# Editing a helical minibinder against a DUF952 protein

The target is a DUF952 domain-containing protein from Vampirovibrio, and the sequence used may represent a single domain of it.

Target sequence: MSHSETIYILCAPETFRQANLQGQFTTDSLATEGFIHASPGHQLNRVANAYFPEQSELLLLSVAVEALQAELRWEPSTHGELYPHLYGPLNLEAIVQTDLFRRQAHGGFEIRIP

Starting binder, a 68-residue minibinder with three helices: VKEYFEFLEELVAANKALREAAAKYGKGSPQYRKARKRVQRLRRKFKEGKKNPIFRAVLAVVLRRHYH

Predicted starting complex, target first:
Amino acid sequence: MSHSETIYILCAPETFRQANLQGQFTTDSLATEGFIHASPGHQLNRVANAYFPEQSELLLLSVAVEALQAELRWEPSTHGELYPHLYGPLNLEAIVQTDLFRRQAHGGFEIRIP
Amino acid sequence: VKEYFEFLEELVAANKALREAAAKYGKGSPQYRKARKRVQRLRRKFKEGKKNPIFRAVLAVVLRRHYH
């Protein structure tokens, strides 16, 4: 059983800007898959480099699990590792910190949790 | 506008049906495979539709209705 109180979401900075204008954070995956993709901290570098190949900047959202309004499920990926999936919009008050990361000159992101 | 609502409602329902098919019949079942093909077709149409700002506005409304 996980002891994590924080989960993480990587997004384009524009996605977070739109969330602030709209009053809640949503992604295309809510419509296309039914949930928002999140990550535990130890998977962030892999996720950033595997799933955001065309982004020059990524925003890291630190999300307090206890403040979430939507249902959180820990579900296996195709490789069996558990990832947090949020079955609904992310309420903005659950986002406790944001950090900006730029792609490094050698092509990768180096994501560090706060 | 009405066809965007209908499409997006179908997509949300198709994803729910896919998850239900996995739980009820298993991911190796013909029911799951049929549901997955339907979702995949709708996802392709979503990719084209999301380029349209009216579609994106309707998407925000649909998501708000489903999650309050």

The target's site combines helical residues (Q22, D28 and L30 to E33) with loop residues (Q24, T26, T27, G34, F35 and Y87 to P89). All structures and outcomes described here are computed predictions about the interface, not measurements. Each design is compared with its parent, the best design up to that point, and every edit is to the binder.

## H68Q

H68, the binder's last residue, has no stable contact with the target. Introduced into the binder, H68Q gives an improved predicted affinity, and this design becomes the parent. Q68 also stays clear of the target, so the contacts do not explain the gain.

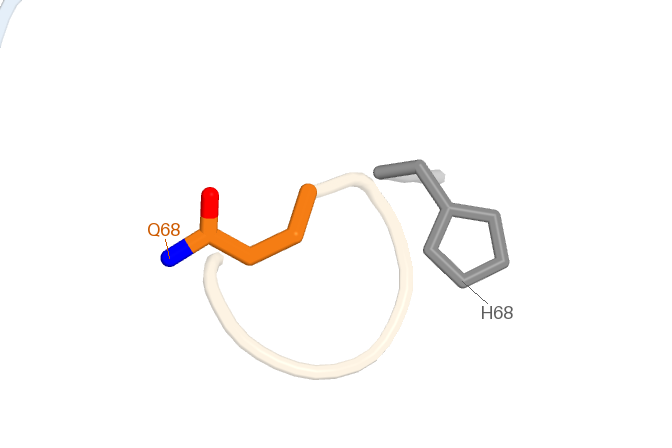
Close-up of H68Q, with the old side chain gray and the new one orange; target residues, blue in these views, are too distant to be drawn here. Only one of the repeated predictions is pictured each time, with dashes for its possible hydrogen bonds; some don't hold up in repeat predictions, and the text doesn't count them.

## N15D and R56F

N15 on helix 1 hydrogen bonds to the backbone of target A31 and T32 and rests against E33, while R56 on helix 3 forms a salt bridge with target D28. Predicted binding after N15D and R56F is far worse than the parent's, and both are discarded. No reliable pose emerges. Aspartate would bring a negative charge beside E33 and phenylalanine cannot form the salt bridge, so either may be responsible.

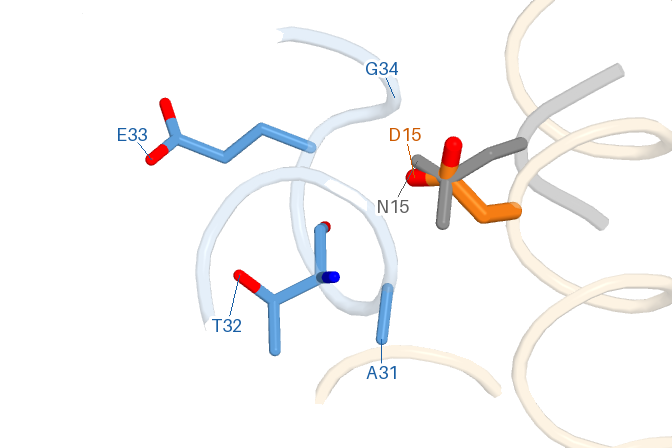
N15D beside target A31, T32, E33 and G34.

## L63D

L63 on helix 3 packs against target T26, L30 and A31. The prediction is that L63D greatly weakens binding, so the parent stands. The variant cannot be placed with confidence, probably because burying a carboxylate against this largely nonpolar patch is costly.

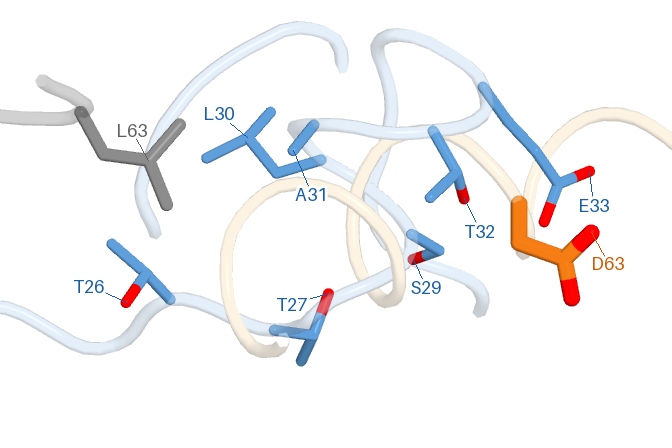
L63D, overlaid on the parent's pose, with target T26, T27 and S29 to E33.

## R43K and L59T

R43 on helix 2 lies against target T32 and hydrogen bonds to its backbone; L59 on helix 3 only grazes target D28 and A31. Together, R43K and L59T compromise the modelled affinity and are not kept. K43 still touches T32 but lacks the hydrogen bond, and T59 brushes only A31. Binder F46 gains contact with A31, while R56 loses its salt bridge. Arginine's longer reach may matter, although the edits cannot be separated.

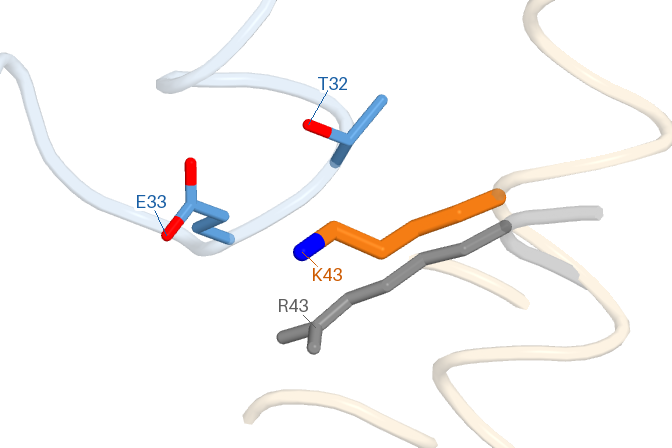
R43K beside target T32 and E33.

## V39T and R43E

V39 on helix 2 lightly touches target T32, the residue that R43 engages. Computed binding after V39T and R43E is worse than the parent's, which is retained. The pose is uncertain. Glutamate cannot donate arginine's hydrogen bond and may be repelled by target E33, though V39T could also contribute.

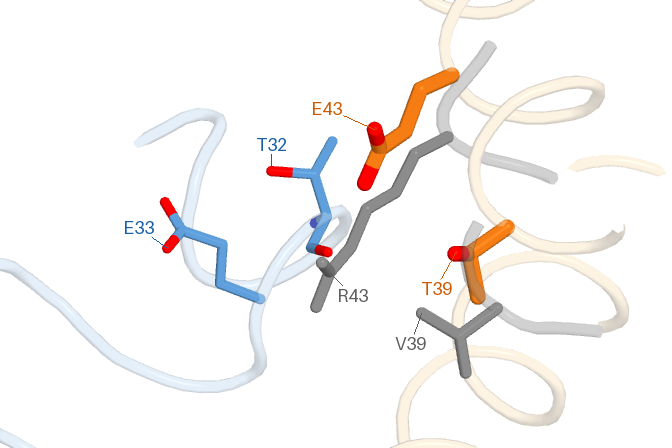
R43E and V39T near target T32 and E33.

## N15A

The parent's N15 touches target E33 and hydrogen bonds to the backbone of A31 and T32. N15A is expected to strengthen binding greatly, and it is carried forward. A15 keeps only the E33 contact, binder V12 now packs against A31, and the R56 salt bridge disappears. A small side chain may let helix 1 settle more snugly, and alanine also favors helical structure. Asparagine's hydrogen bonds appear dispensable.

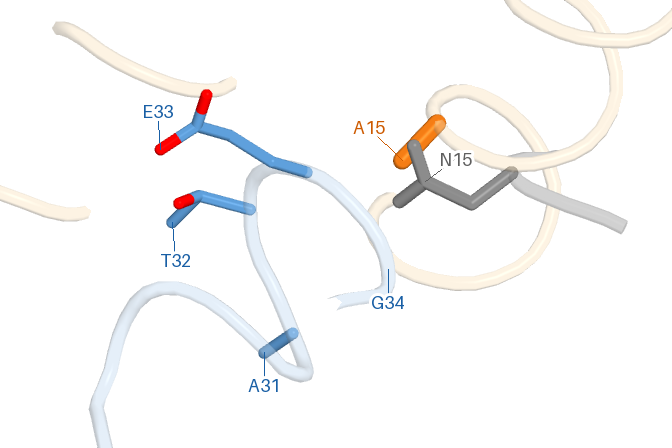
N15A with target A31, T32, E33 and G34.

## E48R and A57K

Neither E48 on helix 2 nor A57 on helix 3 holds a lasting contact with the target. With E48R and A57K, the predicted affinity improves, and both pass into the parent. The new side chains likewise make no stable contact, but the salt bridge to target D28 shifts from binder K50 to R56. Added positive charge may suit this acidic site, although the contacts offer no direct explanation.

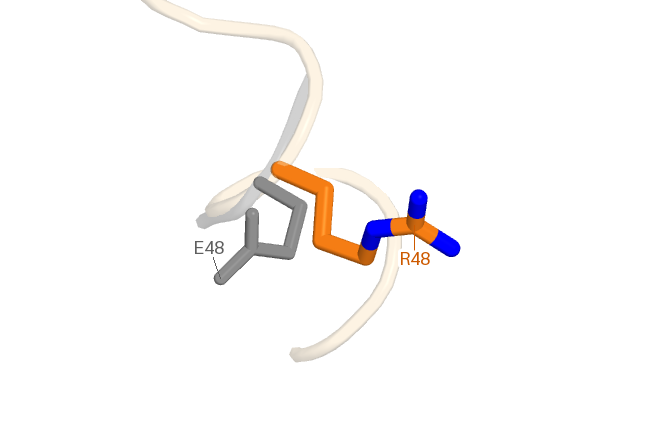
E48R, with no target residue near enough to draw.

## L11D and R64N

L11 on helix 1 packs against target T32, and R64 on helix 3 hydrogen bonds to the backbone of target Q22. Modelled binding after L11D and R64N falls far below the parent's, and the pair is dropped. No dependable pose is found. Replacing nonpolar packing with a charge at position 11 is a plausible cause, but the shorter side chain at 64 may share the blame.

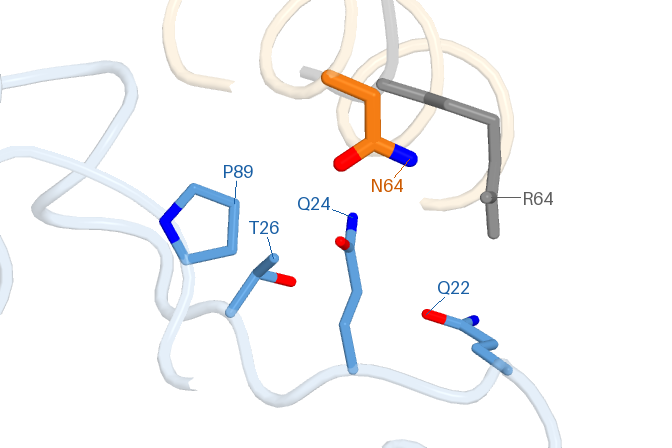
R64N, superimposed on the parent's pose, with target Q22, Q24, T26 and P89.

## R43I and L59Y

R43 is hydrogen bonded to target T32, and L59 sits at the margin of D28 and A31. The models suggest that R43I with L59Y weakens binding severely, leaving the parent in place. The binder has no well-defined position. Isoleucine cannot supply the side-chain hydrogen bond, and tyrosine may crowd the target's helix.

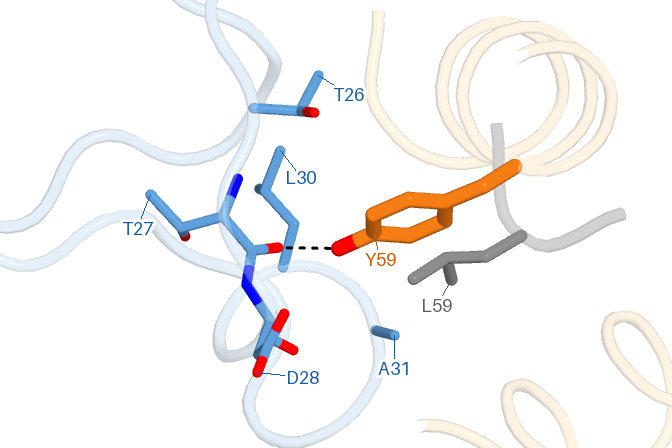
L59Y near target T26, T27, D28, L30 and A31.

## F46L

F46 on helix 2 lies against target D28 and T32. Introduced alone, F46L sharply reduces the computed affinity and is rejected. The model yields no trustworthy pose. Since leucine is also hydrophobic, the size and flat shape of the phenyl ring probably matter here.

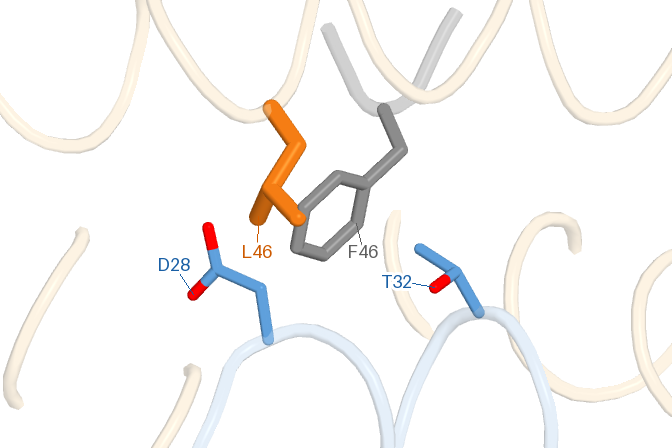
F46L beside target D28 and T32.

## R36Y and Y67F

R36 on helix 2 has no persistent target contact, whereas Y67 on helix 3 packs against target L30, G88 and P89. Predicted binding after R36Y and Y67F is on par with the parent's, so the parent stays. Y36 remains out of contact, and F67 keeps tyrosine's partners, suggesting that the ring matters more than the hydroxyl. Elsewhere, binder L11 reaches A31 and R64 loses its hydrogen bond to Q22.

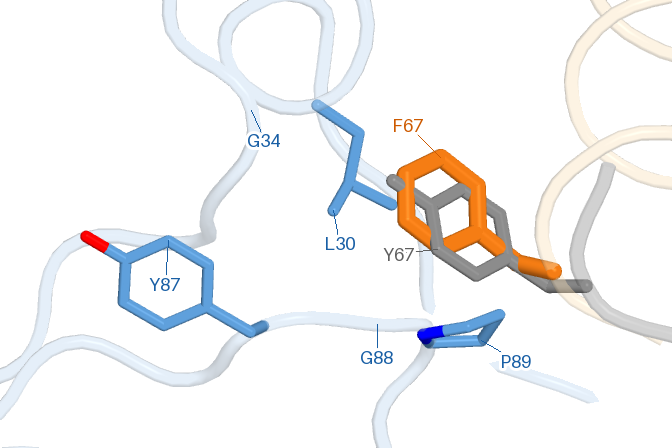
Y67F with target L30, G34, Y87, G88 and P89.

## L63Y

The parent's L63 covers target T26, L30 and A31. L63Y is predicted to weaken binding greatly and is not adopted. Y63 nevertheless keeps those contacts and adds hydrogen bonds to the backbone of T27 and A31. Binder L11 gains A31, while R64 loses its bond to Q22. The contacts alone do not explain so large a loss; the bulky ring may fit poorly, or its hydroxyl may be costly to bury.

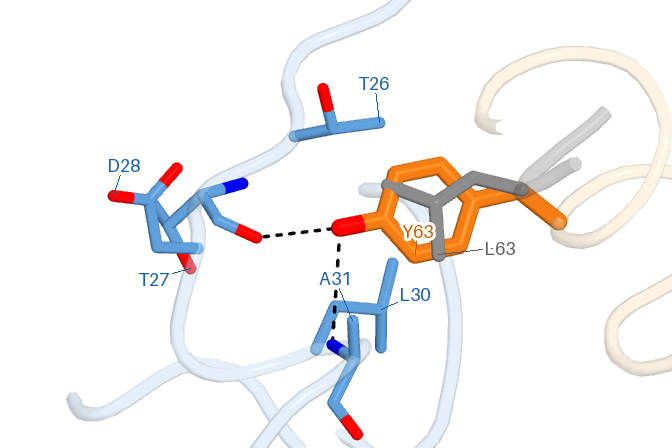
L63Y against target T26, T27, D28, L30 and A31.

## L63M and Y67P

L63 and Y67 flank target L30, with L63 also touching T26 and A31, and Y67 touching G88 and P89. Combined, L63M and Y67P give a far poorer modelled affinity, and neither is kept. The pose is unreliable. Proline removes the ring and may disrupt the end of helix 3, so this design says little about methionine alone.

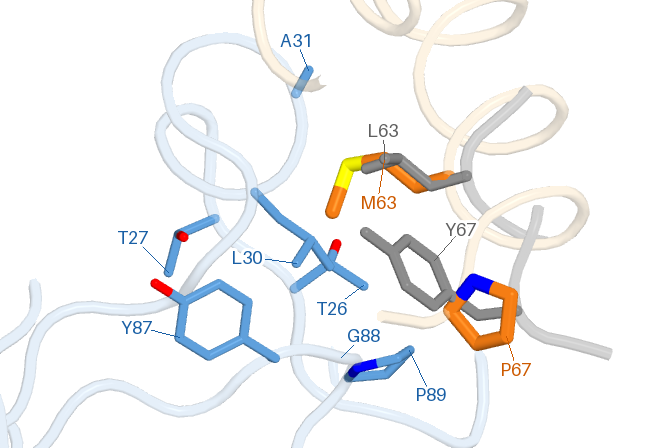
L63M and Y67P, placed on the parent's pose, with target T26, T27, L30, A31 and Y87 to P89.

## R19N and F46W

R19 on helix 1 hydrogen bonds to the backbone of target E33 and rests on Y87, while F46 meets D28 and T32. Expected binding after R19N and F46W is much worse than the parent's, and the edits are set aside. No convincing pose results. Asparagine may be too short to replace arginine, tryptophan too large to replace phenylalanine, or both.

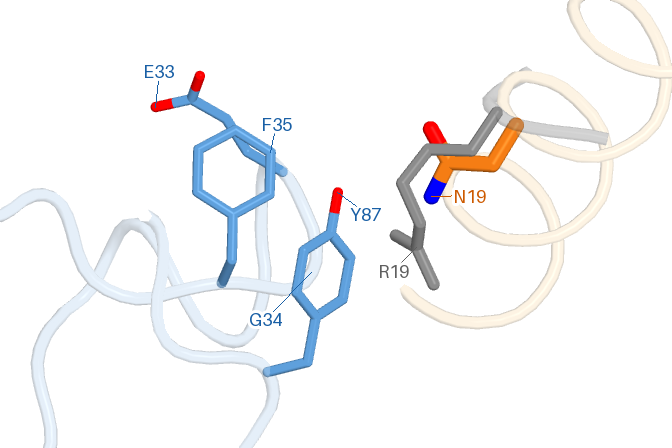
R19N, overlaid on the parent's pose, with target E33, G34, F35 and Y87.

## R43H and Y67R

R43 engages target T32, and Y67 lies on L30, G88 and P89. The prediction is that R43H with Y67R weakens binding drastically, so the parent is unchanged. The variant lacks a clear binding position. Histidine may fall short of the T32 backbone, and arginine would put a charge on a nonpolar surface.

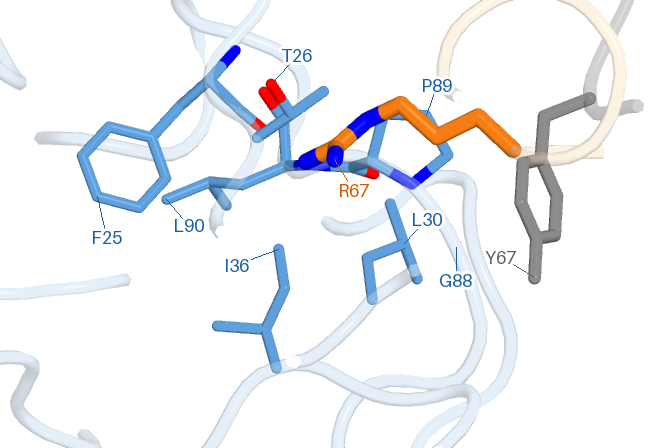
Y67R, superimposed on the parent's pose, with target F25, T26, L30, I36 and G88 to L90.

## V62F and R64I

On helix 3, V62 has no regular target contact, and R64 hydrogen bonds to the backbone of target Q22. Introduced together, V62F and R64I improve the predicted affinity, and both are kept. F62 stays off the target, while I64 packs against Q22 in place of the hydrogen bond. Binder L11 gains A31, and K50 packs against D28 and takes over the salt bridge from R56. Nonpolar packing may suit position 64, but neither edit can claim the gain alone.

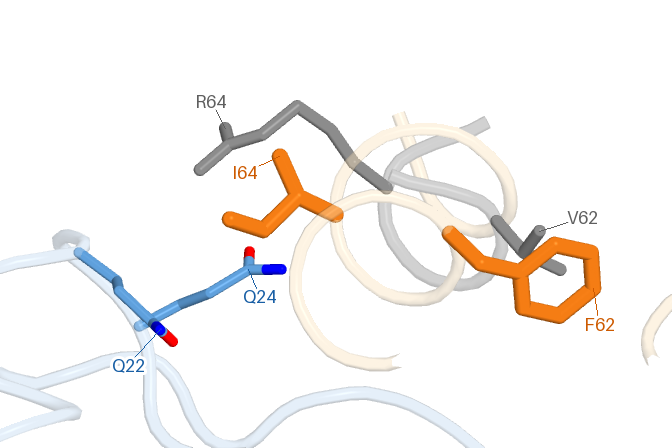
R64I and V62F, with target Q22 and Q24.

## The resulting binder

The best design carries N15A, E48R, A57K, V62F, R64I and H68Q. Its interface is modelled with confidence, and its predicted binding is far better than that of the starting binder.

Final sequence: VKEYFEFLEELVAAAKALREAAAKYGKGSPQYRKARKRVQRLRRKFKRGKKNPIFRKVLAVFLIRHYQ

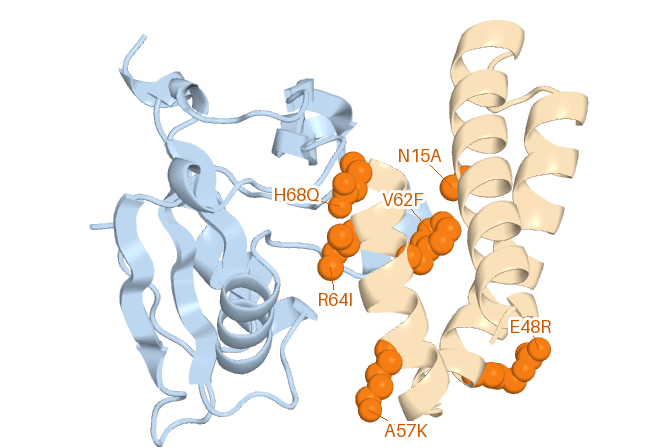
The final complex, with the target pale blue, the binder pale orange and side chains that differ from the start as orange spheres.

## What the target wants from a binder

The predictions favor close nonpolar packing around target L30, A31 and T32. Edits made alone give the firmest guidance for the binder: small alanine over asparagine at 15, phenylalanine over leucine at 46, and leucine over aspartate or tyrosine at 63. Paired edits suggest an aromatic ring at 67, either tyrosine or phenylalanine, against target L30, G88 and P89. In the final model, binder L11 and V12 add packing on A31, and I64 on Q22.

The polar contacts favored, with less certainty, are binder R43 to the T32 backbone, R19 to the E33 backbone alongside F35 and Y87, and a salt bridge to D28 from K50 or R56. Every design that replaces either R19 or R43 fares worse, though always with a second edit present.

The predictions argue against acidic side chains at binder positions 11, 15, 43 and 63, and against proline or arginine at 67, with only the case at 63 tested in isolation. They also warn against pursuing hydrogen bonds at the expense of fit: N15A gives them up and is predicted to bind far better, while L63Y adds them and is predicted to bind far worse.